# Redesigning a minibinder against a bacterial L,D-transpeptidase domain protein

Our target is a bacterial L,D-TPase catalytic domain-containing protein.

Target sequence: MVAIGSLCTIRMQAPVRVVARMRKTWFLLFLWIMFGLSPLAAEETPDIEIWLRERVGRFGDYEFPIIGGSAEYPTPVGAFQVEWKSRLWWSKQWNAPMPYAVFFYGGAAIHEGSLSSHSHGCVRVPASAARYIYNLAREKQTRVFVYP

Starting binder: NPEEEELAEEMRRWFENLLEQIEEQGADDPEVQENMRIVARMFYEILQENPELLENDPFFQEILEFFQQFAQ

Co-folded model of the target and the binder:
Amino acid sequence: MVAIGSLCTIRMQAPVRVVARMRKTWFLLFLWIMFGLSPLAAEETPDIEIWLRERVGRFGDYEFPIIGGSAEYPTPVGAFQVEWKSRLWWSKQWNAPMPYAVFFYGGAAIHEGSLSSHSHGCVRVPASAARYIYNLAREKQTRVFVYP
Amino acid sequence: NPEEEELAEEMRRWFENLLEQIEEQGADDPEVQENMRIVARMFYEILQENPELLENDPFFQEILEFFQQFAQ
């Protein structure tokens, strides 16, 4: 009677398949842990750079025209950080809408507006640039550099 | 929908500021006319993205009627 040999063959194959399946499962879990351990490690955004004299801005590889404040109401020059954003800000001081506002220092913001005349200190940009900046800039992370 | 309610609240504040400006400076003021266009454009964009605001809140129906009145 040869029944014993058949049982040994079956048991040998089952352990190998179980170990292989467990290793794939643990490997996938290990990858998740190694790559999933940084849900709080947000990628840094590029810097927002504004050249007031040249009337040009840049955010990463995206360049756009700008206009800043008048001599009476100059745009702050220096190194700043995005403080907060509002899609629908209304300036009580100037009694005017500020679409896609990205605030970087006190009451100064980058927002959509006309480039035909100087502002009261805000950085006005075209609509497409304002939407791009607003959507990608991160509060309390994205840096804003304003050059004379 | 807390995000929808916050958005609707922001739109109401924006519109109230525009109405105050109209009362102070008059509807024929070129600055007011430009600001009306900006507010109208932004509201149309937002209502296209969030059509349920129009269905769920009669305030936005009134706003659209207001802008139609000044487009004539």

Every structure and binding outcome here is a computed prediction, not a measurement.

## W14E, N17R and E49K

Each step modifies the parent, our best design so far. Binder W14 lies against target L88, W89, W90, P97 and P99, hydrogen bonding to the backbone of the first two. Binder N17 touches target W90 and hydrogen bonds to K92, while binder E49 forms a salt bridge with target R87.

These replacements likely make the binder far looser than its parent, and no reliable complex emerges. Glutamate is probably a poor substitute for a large ring on this hydrophobic patch, though all three changes may contribute.

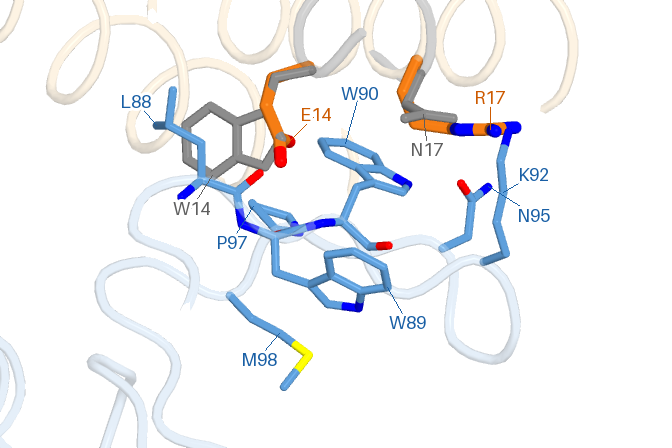
W14E and N17R overlaid on the parent's pose near target L88, W89, W90 and K92, with old side chains gray, new ones orange and target residues blue. Here and below, any dashes link polar atoms that lie close in one sampled model; only those that persist from model to model count as bonds in the text.

## W14I, N17W and R41Y

We change the same two first-helix contacts, along with binder R41, which pairs with target E112.

The variant is predicted to be much the weaker binder, with no dependable placement. Isoleucine is hydrophobic but lacks tryptophan's breadth and ring NH, and tyrosine cannot form the salt bridge. Either loss could matter.

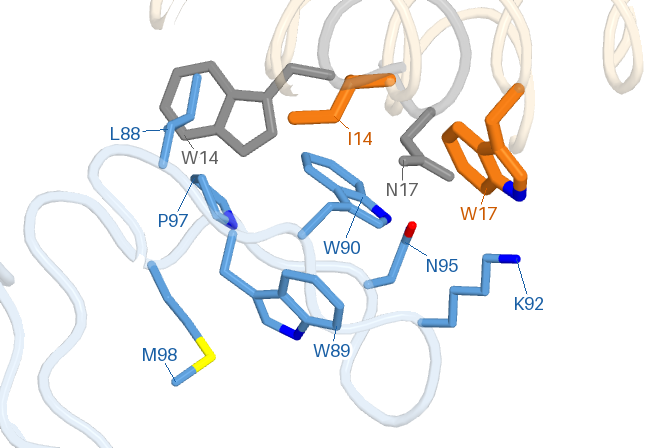
W14I and N17W beside target L88, W89, W90, K92 and P97.

## L18P, Q21L and E45Q

Binder L18 rests on target W90, Q21 hydrogen bonds to the backbone of target N95, and E45 to target Y100.

Predicted affinity drops sharply, and the pose is uncertain. Proline probably disrupts the first helix, and leucine's side chain cannot hydrogen bond.

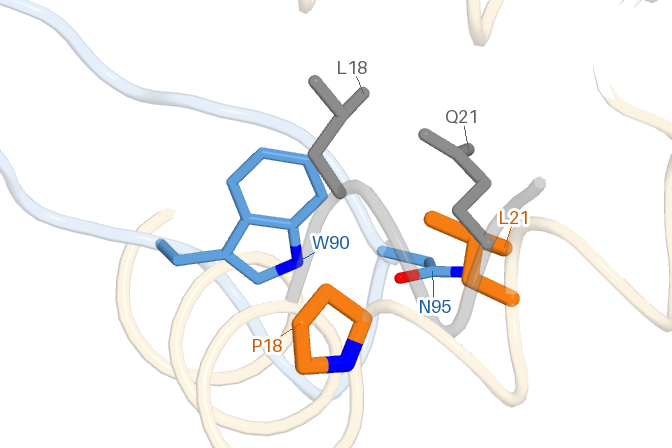
L18P and Q21L overlaid on the parent's pose, with target W90 and N95.

## Q25I and I38K

Binder Q25 hydrogen bonds to target N95, and binder I38 covers target P97 and P99.

This pair likely loosens binding greatly. I25 makes no lasting contact, and K38 keeps only target P97. Losing a hydrogen bond and a proline contact together may explain the drop.

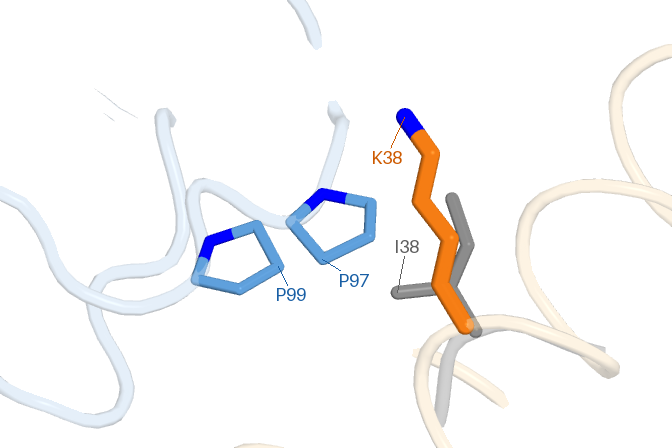
I38K beside target P97 and P99.

## E31K, N35D and E45K

On the second helix, binder E31 grazes target W94 and N95, N35 touches target P97, and E45 bonds to target Y100.

We get a far weaker predicted binder. The pose shifts, K31 and D35 only brush target N95, and K45 disengages. Binder M42 loses target L88, and E49 loses target R87. Repulsion between K45 and that arginine is one plausible cause.

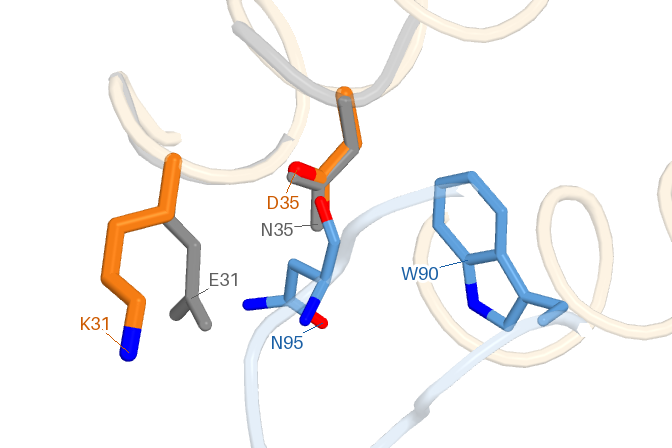
N35D and E31K near target W90 and N95, with the old binder overlaid on the new pose.

## Q21R and E45K

Here we replace the binder's hydrogen-bonding partners for target N95 and Y100.

Computed affinity falls steeply, without a trustworthy complex. Both replacements add positive charge toward a face already carrying target R87 and K92, which may be unfavorable.

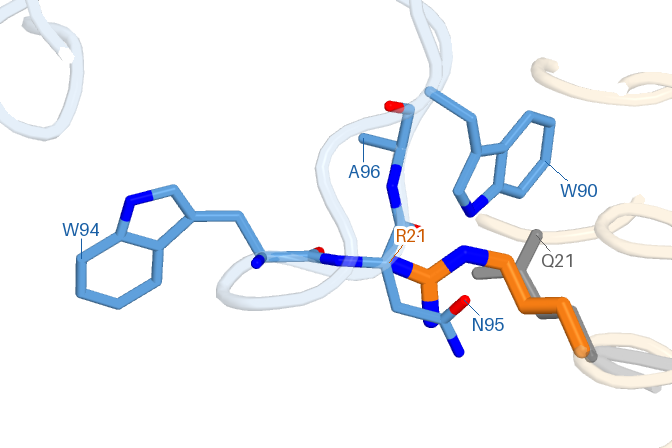
Q21R overlaid on the parent's pose, with target W90, W94, N95 and A96.

## I38E and I46M

Binder I38 sits on the two target prolines, and I46 against target R87 and L88.

The pair likely leaves binding neither tighter nor looser. Both new residues keep those contacts, although E38 approaches the like-charged target E112. Binder N35 gains a hydrogen bond to the target N95 backbone, and V39 reaches target P97. Meanwhile, binder W14 loses its bond to target L88 and its packing with W89, and M42 loses target L88. The gains and losses may cancel, and we keep the parent.

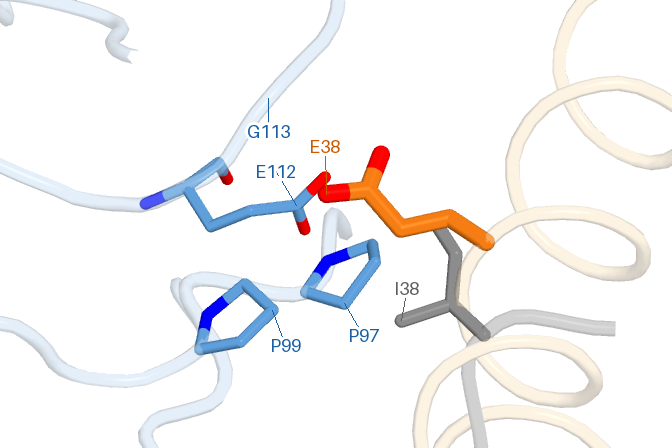
I38E beside target P97, P99, E112 and G113.

## N17L and N35V

These binder asparagines touch target W90 and P97 respectively, and N17 also bonds to target K92.

The variant is modelled as much the weaker binder. Both new side chains touch target W90, and V35 retains P97, but the K92 bond disappears. Binder W14 also loses its bond to target W89, and L18 loses W90. The added hydrophobic contact seems to disturb the existing fit.

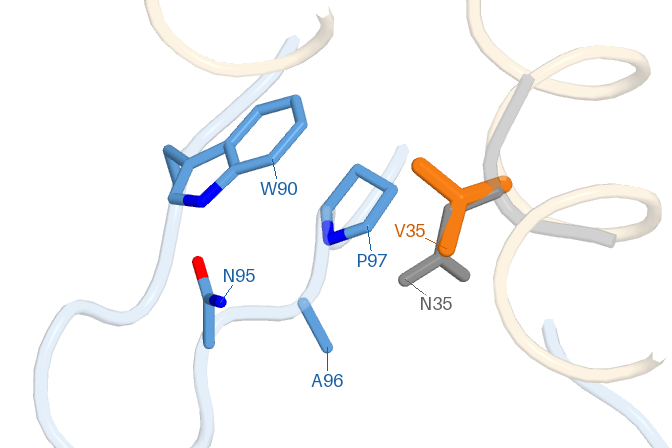
N35V beside target W90, N95, A96 and P97.

## M11N and E20P

Binder M11 leans on target L88, and E20 forms a salt bridge with target K92.

Predicted affinity goes down. N11 only skims the leucine and P20 loses the bridge, while binder V39 gains target P97 and E45 pairs with target R87. Thinner packing and a mid-helix proline probably outweigh those gains.

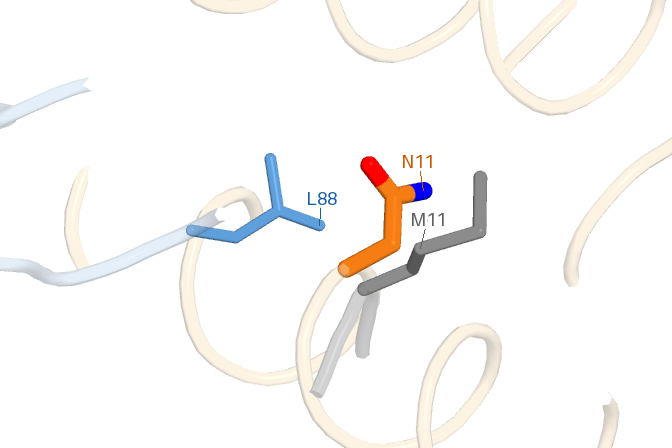
M11N beside target L88.

## Q21A, M42Y and E45K

Binder M42 fits among target L88, P99 and Y100, while Q21 and E45 bond to target N95 and Y100.

Together, these likely make a far looser binder, with no credible pose. Tyrosine may crowd a space that suits flexible methionine, but the other two replacements also remove hydrogen-bonding partners.

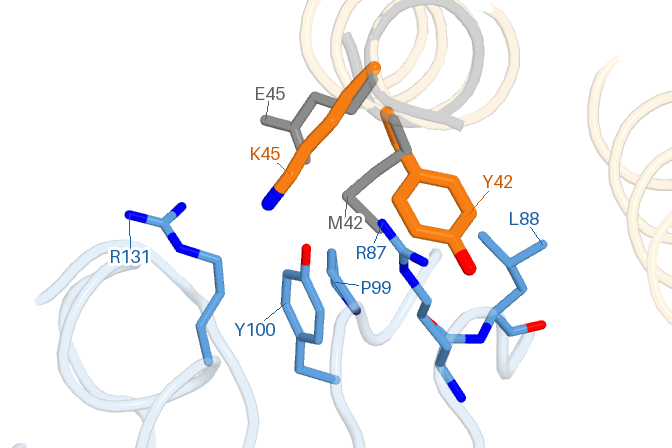
M42Y and E45K overlaid on the parent's pose, with target R87, L88, P99, Y100 and R131.

## N17F and L18R

Binder N17 and L18 both touch target W90, with N17 also bonding to K92.

This variant is predicted to bind far more weakly. Both still touch target W90, F17 lies against K92 without a hydrogen bond, and binder E24 gains a bond to target N95. Again, binder W14 loses its bond to target W89, suggesting that bulkier neighbors unsettle it.

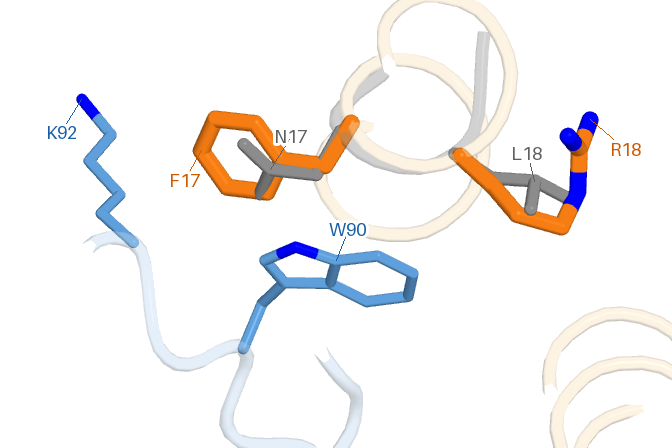
N17F and L18R beside target W90 and K92.

## E10L and I46Y

Binder E10 just brushes target L88, while I46 contacts both R87 and L88.

Computed affinity declines. L10 now meets target L88, and binder L7, N35 and V39 gain contacts with target R87, N95 and P97 respectively. Y46, however, loses touch with the target. Since methionine keeps the contacts here, the rigid ring may fit poorly.

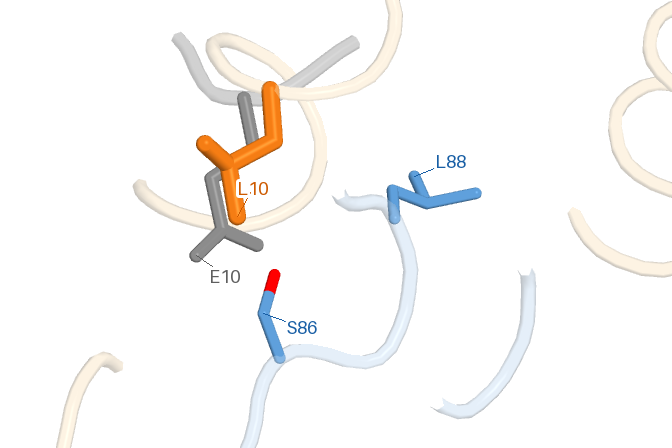
E10L beside target S86 and L88.

## E10D, E16A and L47V

Of these binder residues, only E10 reaches the target, lightly, at L88.

The replacements likely make a tighter binder, and this becomes our parent. D10 settles against target L88, and binder E45 gains a salt bridge with target R87, while A16 and V47 stay out of contact. A subtle adjustment of the helices may be responsible, but we cannot credit any one replacement.

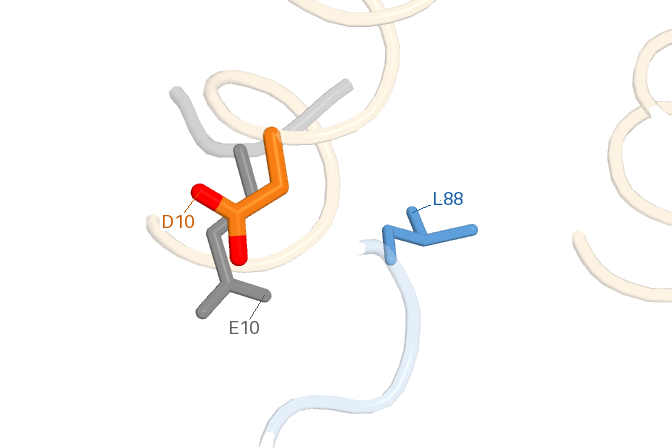
E10D beside target L88.

## E24K and I38T

Binder E24 grazes target N95, and I38 covers target P97 and P99.

Built from the new parent, this variant is the stronger predicted binder, so we carry both replacements forward. K24 makes no lasting contact, and T38 keeps both prolines. Threonine preserves isoleucine's branched shape in a smaller, more polar form, which may suit the site, but the contacts do not explain the gain.

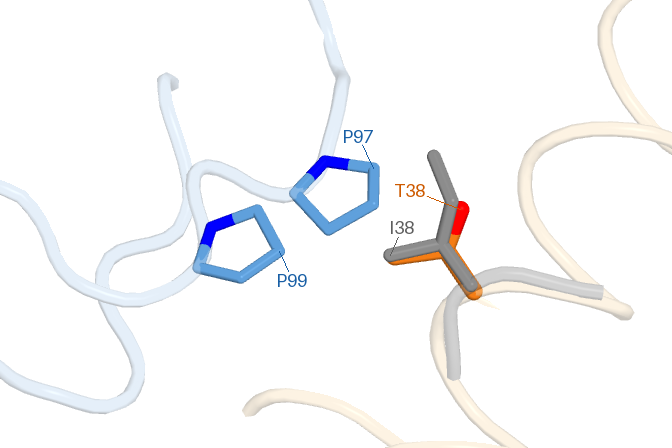
I38T beside target P97 and P99.

## E20A, E23A and Q48E

In this parent, none of these binder residues holds a target contact, not even E20, which initially paired with target K92.

Predicted affinity slips, and the parent stays. The new residues make no contacts either. Removing two acids may weaken longer-range attraction, though the contacts offer no explanation.

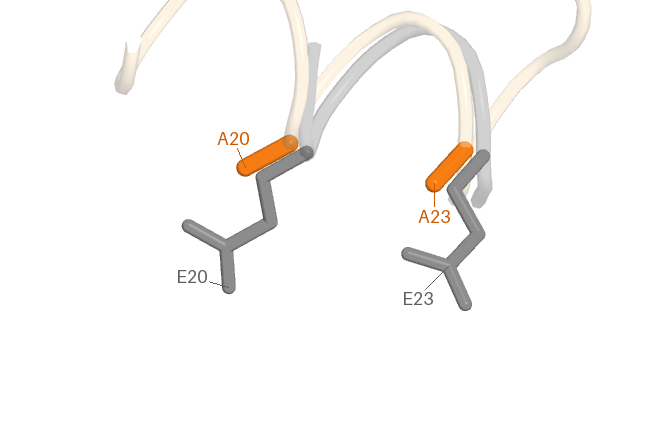
E20A and E23A, with no target residue close enough to draw.

## Q33R and F59E

Binder Q33, in the second helix, and F59, in the fourth, both lie off the interface.

This pair likely loosens binding. Neither new residue reaches the target, yet contacts rearrange: binder V39 gains target P97, and M42 and I46 gain target R87, while L7 loses target L88 and M42 loses target P99. Replacing phenylalanine with a charge may disturb the binder's own packing.

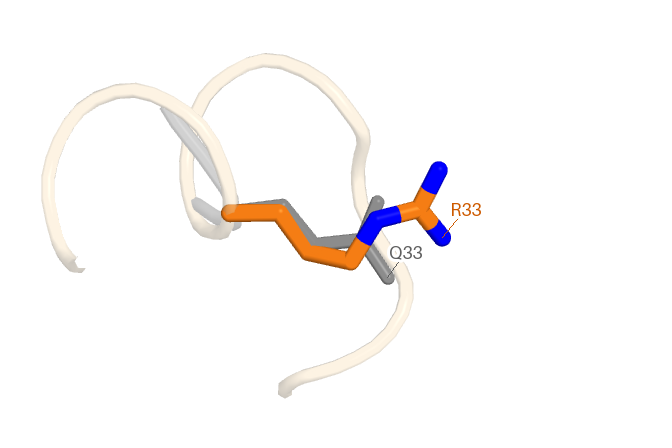
Q33R, with no target residue close enough to draw.

## L19K and E65A

Binder L19, in the first helix, and E65, in the fourth, have no regular partner on the target.

The variant is a far weaker predicted binder, with no convincing pose. An indirect effect on the fold is possible, but the contacts cannot tell us.

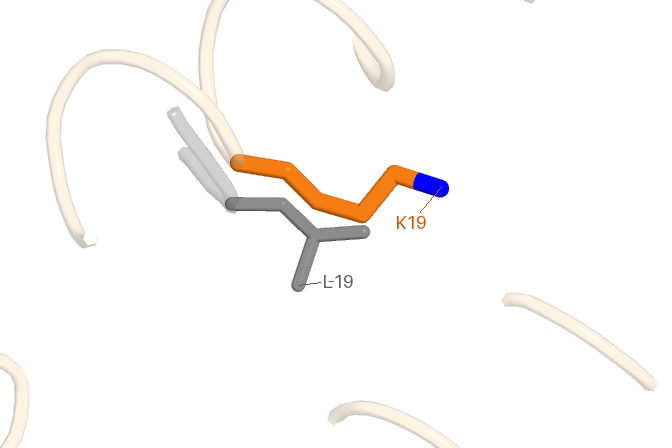
L19K overlaid on the parent's pose, with no target residue close enough to draw.

## L19K, Q25K and F70H

Binder L19 and F70 are off the interface, and Q25 now only grazes target N95.

Predicted affinity stays about level, so we keep the parent. None of the new residues holds a target contact. L19K is tolerated in this company, so we cannot blame it alone for the previous step.

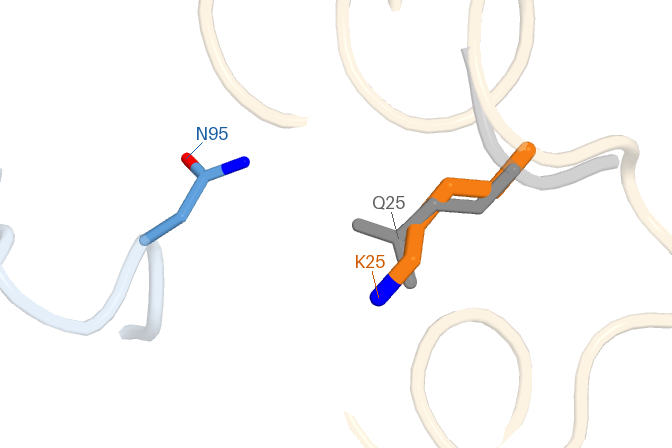
Q25K beside target N95.

## What this target wants

Our best design carries E10D, E16A, E24K, I38T and L47V. It has a confidently modelled interface and is predicted to bind far better than the starting design.

Final binder: NPEEEELAEDMRRWFANLLEQIEKQGADDPEVQENMRTVARMFYEIVQENPELLENDPFFQEILEFFQQFAQ

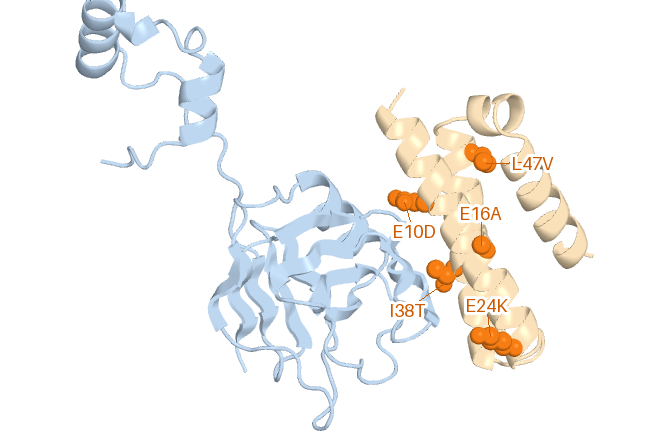
The final complex, with the target pale blue, the binder pale orange and side chains that differ from the start as orange spheres.

Because replacements always come in groups, the lessons for individual positions are inferences. The predictions favor tryptophan at binder position 14, spanning the target's hydrophobic patch and bonding to the backbone of L88 and W89. Around it, binder L7, D10, M11, M42 and I46 gather on target L88, with M42 also reaching P99 and Y100. Modest side chains suit the neighboring sites: binder N17 against target W90, N35 against P97, and T38 across both prolines.

They also favor keeping the polar partners: binder Q21 for the target N95 backbone, R41 for target E112, and acids at 45 and 49 for target R87, with E45 also bonding to Y100.

They disfavor replacing binder W14, prolines within the first helix, bulkier residues at 17, tyrosine at 42 or 46, and lysine at 38, 45 or 49. Positions off the interface deserve care too, since changing only those can still lower predicted affinity.